# Designing an antibody Fv against a Parcubacteria rhodanese domain-containing protein

Target sequence: MQVKQLKAEVGSGKDIMIVDVREHDEYEKGEKMDEATNIPMGQMFIEASQGRLPKDKKIITVCKSGTRCQIVAKELKEKGYDIEFLEGGMDAWKGE

Starting Fv: VH: EVQLQQFGAELVKPGASVKISCKASGYTNYYSFDDWVKQSHGKSLEWIGDIAPIWRQPVYNQKFKGKATLTVDKSSSTAYMELRSLTSEDTAIYYCARNDFGYESHWGQGTSVTVSS VL: DIVMTQSPSSLSVSAGEKVTMSCKSSQSLKFYLLDRIFVAWYQQKPGQPPKLLISGASTRESGVPDRFTGSGSGTDFTLTISSVQAEDLAVYYCQNTLHESATFGAGTKLELK

Modelled complex:
């Protein structure tokens, strides 16, 4: 998902879940989205395996550059989750 | 710091339902989830299930499916557990516990539920 | 479901003695994607809620005295108290924290002579 699309979806009031998959210390030191919850990449896989992660809600993963969040989104999408990543991550988000 | 508030006692009749609450001082942008645990007098701890405020999808111990319903009200920072079709086997102390991203576990003081005819 | 088997059911020791208690799981509690073991140890004193002592099989929680040590891997885990104090009188529970049924062991009751 590109930055323009995510801004439009947030602005529309859609029921989406934004997850920042950066490690806690990196998340604290970096620019972050107020709409996001910080859940590190490894913890996202635990959430899925323990059944807490919903399949009926849209999830958008965010990280710094788009690489880690793409890994999470790709792996969980193959398991049936409605999940996408923010292309270019926070680097692209703050550039707009 | 996070503190969990539970009310101390509920006396209920067989066949009724009870809804008990667990209020935290607040939720943050960091991940957390709430556990619910049963302890009958003089017995071990039994995990009932958990729910995270962000996901709102409860996970249940198979033993408690159909007995317990877990919900969260994010605006009031309150987790709820409803127990239905109460019997004497449901008489116990029920704890809530919050598991924070930093692996700390904060426990409420427990709610004593007594099912008596 | 994973069964957590604790032994012994009770221990009676003098203050200053070393104690070791066992917890065995019916399956491995290691998550395949992480180098992390999903075992917790709790202390419950009379009339109190449980208190987390050890997470990840061996990580001591903040404020827990150094005399408490968690160890083990695979299916076999131990909690050791190197020099028992009077305030350590409690029931100790292990817990599987990985699977949906997040099961507790039956507990080990520590008593002082």
């Amino acid at each position: 998902m590109q930055v323009k699309q995510l801004k439009a979806e947030v602005g529309s009031g859609k029921d989406i879940m934004i997850v920042d998959v950066r490690e806690h210390d990196e998340y604290e030191k970096g620019e972050k989205m107020d709409e996001a919850t910080n859940i590190p990449m490894g913890q996202m896989f635990i959430e899925a395996s323990q059944g807490r992660l919903p399949k009926d809600k849209k999830i958008i993963t965010v990280c710094k550059s788009g690489t880690r969040c793409q890994i999470v989104a790709k792996e969980l999408k193959e398991k049936g989750y409605d999940i996408e990543f923010l292309e270019g991550g926070m680097d692209a988000w703050k550039g707009e | 710091e996070v503190q969990l508030q539970q009310f101390g006692a509920e006396l209920v009749k067989p066949g009724a339902s009870v809804k008990i609450s667990c209020k935290a001082s607040g939720y943050t942008n960091y991940y957390s989830f709430d556990d619910w645990v049963k302890q009958s007098h003089g017995k071990s701890l039994e995990w009932i299930g958990d729910i995270a405020p962000i996901w709102r999808q409860p996970v249940y111990n198979q033993k408690f499916k159909g007995k317990a319903t877990l919900t969260v009200d994010k605006s009031s920072s309150t987790a709820y557990m409803e127990l239905r079709s109460l019997t004497s086997e449901d008489t116990a102390i029920y704890y809530c516990a919050r598991n924070d991203f930093g692996y700390e576990s904060h426990w409420g003081q427990g709610t004593s539920v007594t099912v008596s005819s | 479901d994973i069964v957590m088997t604790q032994s012994p059911s009770s221990l009676s020791v003098s203050a200053g003695e070393k104690v070791t208690m066992s917890c065995k799981s019916s399956q491995s509690l290691k998550f395949y994607l992480l180098d992390r073991i999903f075992v917790a140890w709790y202390q419950q004193k009379p009339g109190q809620p449980p208190k987390l002592l050890i997470s990840g099989a061996s990580t001591r929680e903040s404020g827990v005295p150094d005399r408490f040590t968690g160890s083990g891997s695979g299916t076999d885990f131990t909690l050791t108290i190197s020099s028992v104090q009077a305030e350590d009188l409690a029931v100790y529970y292990c817990q599987n924290t990985l699977h949906e049924s997040a099961t507790f062991g039956a507990g080990t009751k520590l008593e002082l002579k």

The site on this rhodanese domain-containing protein spans helical residues around H24–E28 and G42–Q50, nearby loops and a few strand residues. Initially, the heavy chain (HC) covers Y27, E28, I39 and the region around R52, while the light chain (LC) meets F45, I46 and Q50. Antibody residues are marked HC or LC and numbered sequentially along each chain; unmarked residues belong to the target.

All structures and rankings here are predictions, with no binding measurements behind them. Each mutant is built from and compared with the reference, the best design so far.

## HC D50E with LC E100N

How does this pair compare with the starting design?

Prediction: It ranks far lower, with no reliable binding pose. In the reference, HC D50 forms a salt bridge with R52, while LC E100 only grazes Q50 and G51. Glutamate's extra length may spoil the bridge, but either mutation could be responsible.

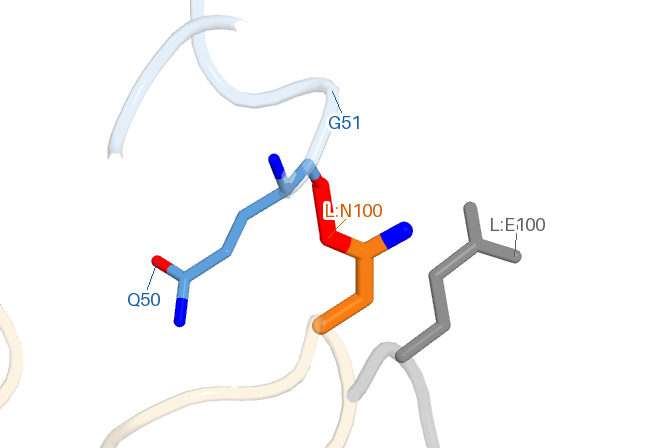
LC E100N near Q50 and G51, with the old side chain gray, the new one orange and target residues blue. In every panel, a dashed line is a polar contact in that particular model; the description keeps to bonds found in a majority of the models.

## HC Y31V with LC E100Y

What follows from removing one tyrosine and adding another?

Prediction: The mutant falls far below the reference and cannot be placed confidently. HC Y31 lies against I39 and hydrogen-bonds to E47; valine lacks both its reach and its hydroxyl. The accompanying change at peripheral LC E100 prevents assigning blame.

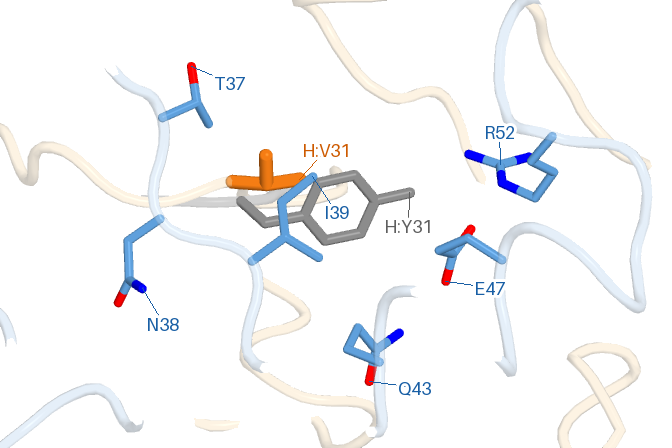
HC Y31V with nearby I39, E47 and R52.

## HC Y30F/Y31N

Can these neighboring tyrosines be replaced together?

Prediction: The ranking is far lower, and no dependable pose emerges. Phenylalanine keeps the ring that HC Y30 lays against H24, Y27 and E28, but cannot hydrogen-bond to E28. Asparagine removes HC Y31's ring from I39, plausibly the greater loss.

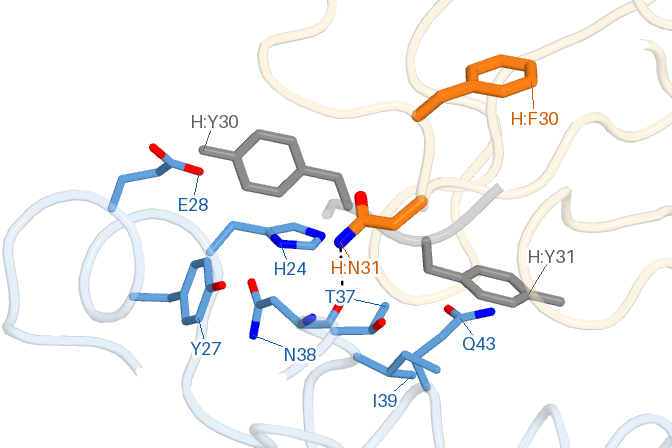
HC Y30F/Y31N beside Y27, E28 and I39.

## HC W55V/F101W

What happens when one side chain shrinks and another grows?

Prediction: This mutant ranks far lower, its pose uncertain. HC W55 nestles among M17, V19, I39, M44 and R52–P54 and hydrogen-bonds to E47. Valine probably cannot fill that largely hydrophobic space, though tryptophan replacing HC F101 beside P40 may also interfere.

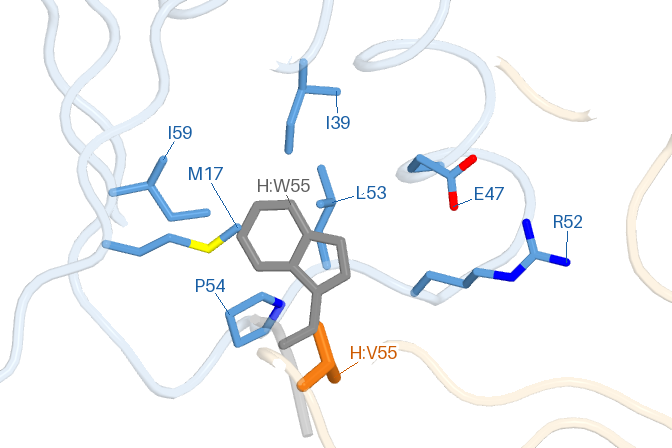
HC W55V among M17, I39, L53 and P54.

## HC F101T with LC L33K

How do two polar replacements fare?

Prediction: They rank higher, and the mutant becomes the reference. HC T101 touches Q43, whereas the phenylalanine touched P40. LC K33 preserves the leucine's contact with F45 and adds a salt bridge to E75. Lysine's hydrocarbon stem and charged tip suit that pairing, although the gain belongs to both mutations jointly.

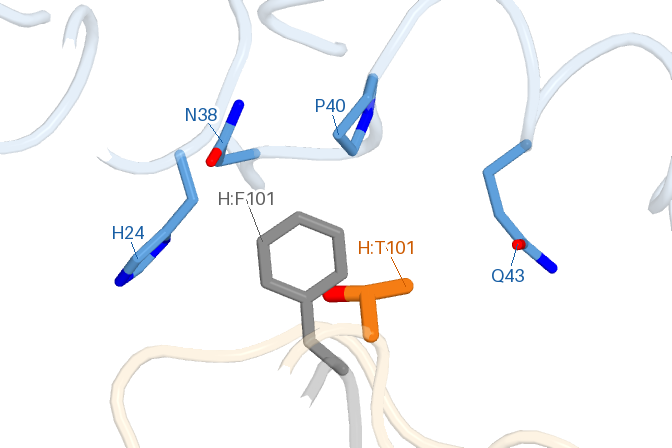
HC F101T near P40 and Q43.

## LC L98V

What does shortening this leucine do?

Prediction: The design ranks far lower. LC L98's backbone hydrogen bond to Q50 gives way to a faint contact. Despite some gains elsewhere, the hydrogen bonds from HC W55 to E47 and HC Q57 to the L53 backbone also disappear. Valine branches close to the backbone and may disturb the loop's shape.

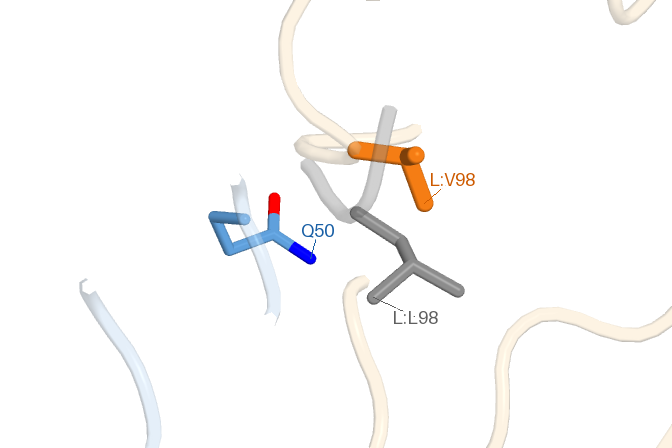
LC L98V near Q50, with the old binder laid onto the new pose.

## HC F33T/G102R with LC A102L

Where does this triple mutant rank?

Prediction: Higher, so all three mutations carry forward. HC T33 still touches R52. Where glycine made no lasting contact, HC R102 rests against H24 and forms a salt bridge with E28. LC L102 just brushes Q50, and HC N29 gains a backbone hydrogen bond to N38. The new charge pair is an appealing explanation, but is not tested alone.

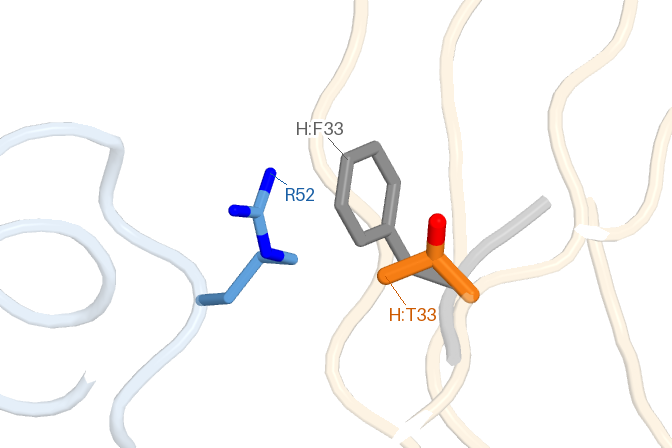
HC F33T beside R52.

## HC V59E with LC Y32Q/R36H

Does this combination improve on the reference?

Prediction: No, it ranks lower. HC E59 largely loses valine's contact with G51 and R52, and HC Y31, HC T33 and HC D50 each lose an interaction with R52. LC Q32 gives up a marginal contact with K79, while LC H36 settles against I46. Loosening around R52 may explain the decline, despite glutamate's complementary charge.

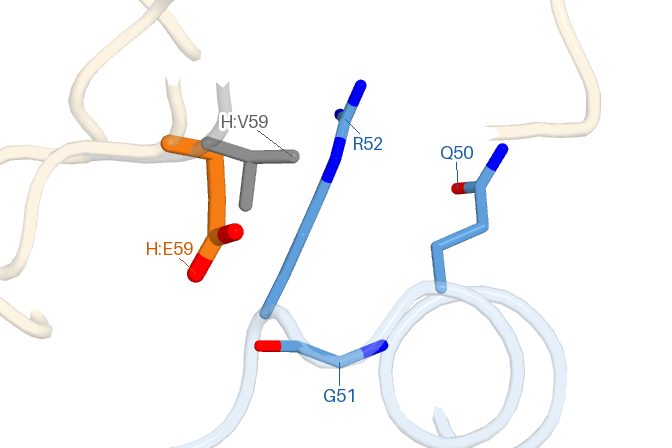
HC V59E near G51 and R52.

## HC Y30P with LC R36M

What comes of introducing proline and methionine?

Prediction: The mutant ranks far lower. Its pose shifts, with HC P30 meeting T37 instead of Y27, E28 and N38, and LC M36 moving onto G42 and F45. Backbone hydrogen bonds to N38 vanish, as does HC Y31's bond to E47. Proline's constrained backbone may distort the heavy-chain loop.

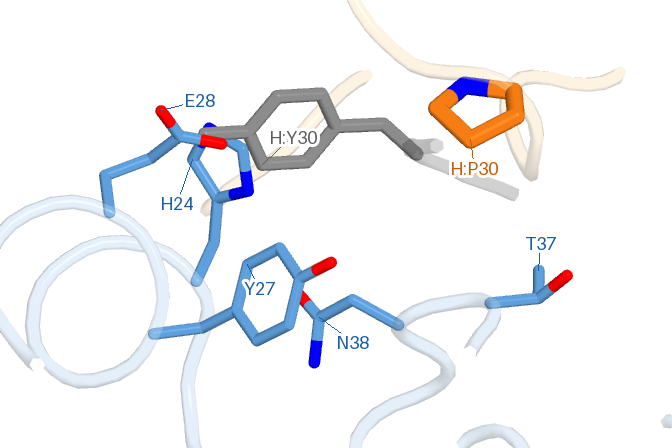
HC Y30P with Y27, E28, T37 and N38.

## HC N29M/Y31Q/V59H

How are these heavy-chain mutations tolerated?

Prediction: Poorly; the ranking is far lower and the model finds no convincing pose. In the reference, HC N29 and HC Y31 pair with the N38 backbone, and HC V59 touches G51 and R52. Glutamine can hydrogen-bond but lacks tyrosine's flat face for I39, one possible cause among several.

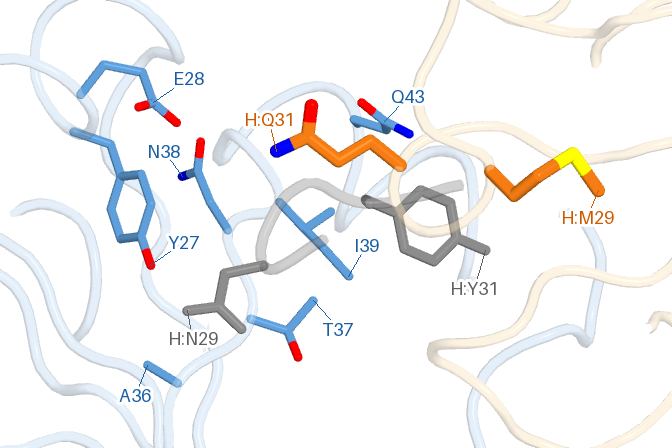
HC N29M/Y31Q near T37, N38 and I39.

## HC Y30F with LC L34Y

What is the effect of these aromatic replacements?

Prediction: The mutant ranks about level with the reference, which stays. HC F30 covers H24, Y27, E28 and N38 without the hydrogen bond to E28. LC Y34 keeps G42 and trades I46 for F45. This suggests that HC Y30's ring matters more than its hydroxyl, and points toward HC Y31N in the earlier HC Y30F/Y31N decline.

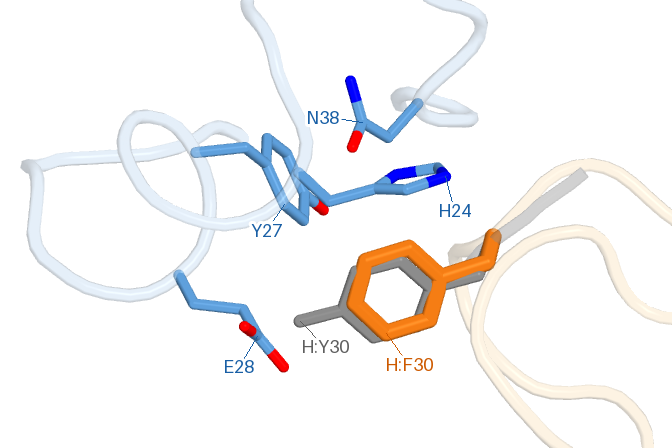
HC Y30F beside H24, Y27, E28 and N38.

## LC F38L

How does leucine compare with phenylalanine here?

Prediction: Leucine ranks higher and joins the reference. Both side chains touch I46, so this hydrophobic contact needs no ring. Leucine may fit more comfortably, but the contacts do not explain the gain: some to R52 and I39 are actually lost.

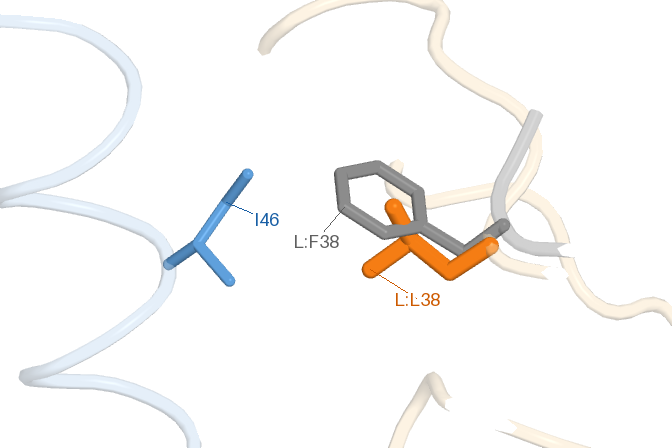
LC F38L beside I46.

## HC Y30R/T101I

How do arginine and isoleucine perform at these positions?

Prediction: Together they rank lower. HC R30 makes no stable contact, despite the acidic E28 nearby, and the backbone pairing with N38 is lost. HC I101 still touches Q43 but lacks the hydroxyl with which threonine now hydrogen-bonds to H24. Either loss could contribute.

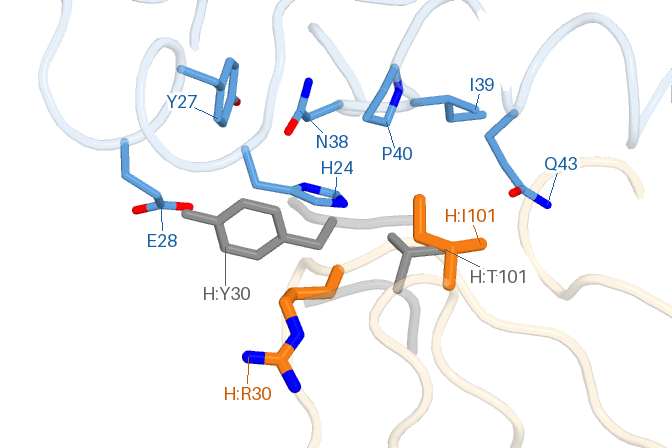
HC Y30R/T101I near H24, E28, N38 and Q43.

## HC Y30S with LC R36T/L38R

Where do these polar substitutions leave the design?

Prediction: It ranks below the reference. HC S30 leaves tyrosine's patch uncovered, LC T36 drops arginine's weak contacts, and LC R38 scarcely reaches I46. The N38 backbone pairing and HC R56's salt bridge to D15 also go. Reduced packing in both chains is a likely cause.

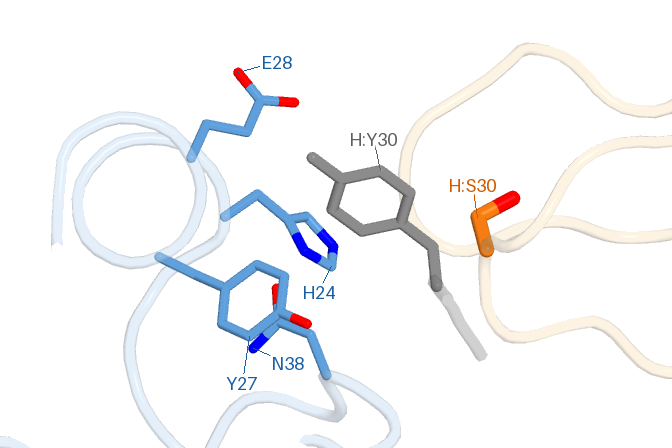
HC Y30S with H24, Y27, E28 and N38.

## HC Y30T/Y31A/I54L

What results from two smaller residues and an isomer swap?

Prediction: A far lower ranking. HC T30 has no steady partner, HC A31 retains only I39, and HC L54 holds T37 more loosely than isoleucine does. HC W55 also loses V19 and M44, suggesting that the tyrosines may help seat the neighboring loop.

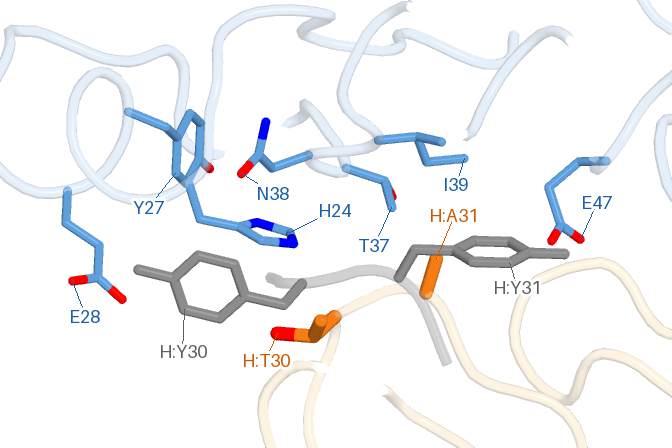
HC Y30T/Y31A near Y27, E28, I39 and E47.

## What the target wants from a binder

The best design carries HC F33T/F101T/G102R and LC L33K/F38L/A102L. It ranks far higher than the start, with a confidently predicted interface.

Final Fv: VH: EVQLQQFGAELVKPGASVKISCKASGYTNYYSTDDWVKQSHGKSLEWIGDIAPIWRQPVYNQKFKGKATLTVDKSSSTAYMELRSLTSEDTAIYYCARNDTRYESHWGQGTSVTVSS VL: DIVMTQSPSSLSVSAGEKVTMSCKSSQSLKFYKLDRILVAWYQQKPGQPPKLLISGASTRESGVPDRFTGSGSGTDFTLTISSVQAEDLAVYYCQNTLHESLTFGAGTKLELK

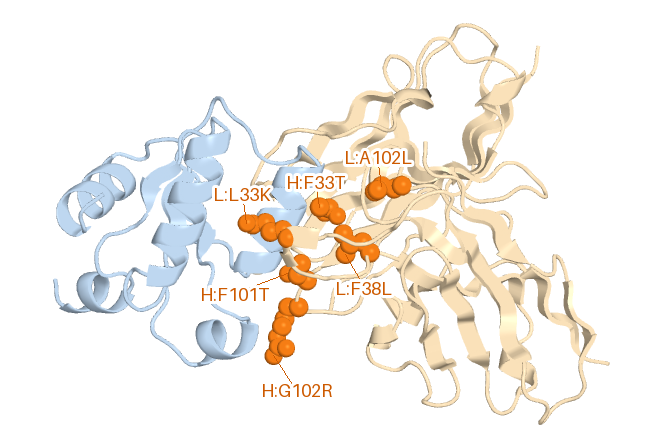
The whole final complex, with the target pale blue, the binder pale orange and side chains that differ from the start as orange spheres.

The predictions favor an aromatic core: tyrosine or phenylalanine at HC 30 against Y27 and E28, HC Y31 across I39 and E47, and HC W55 in the hydrophobic patch around M17, V19 and M44. Every mutant replacing HC Y31 or HC W55 ranks far lower, though each carries other mutations too.

Around that core, the favored design pairs HC D50 with R52, HC R102 with E28 and LC K33 with E75, and places a small polar threonine at HC 101 near H24 and Q43. The F45–I46 surface takes hydrophobic partners in LC F31, LC L34 and LC L38, with leucine preferred over phenylalanine at LC 38.

The predictions argue against disturbing the backbone hydrogen bonds to N38 and Q50, notably through LC L98V, and against nonaromatic residues at HC 30. They also discourage trading packing for a nominal charge match, as mutants containing HC V59E or HC Y30R both rank lower.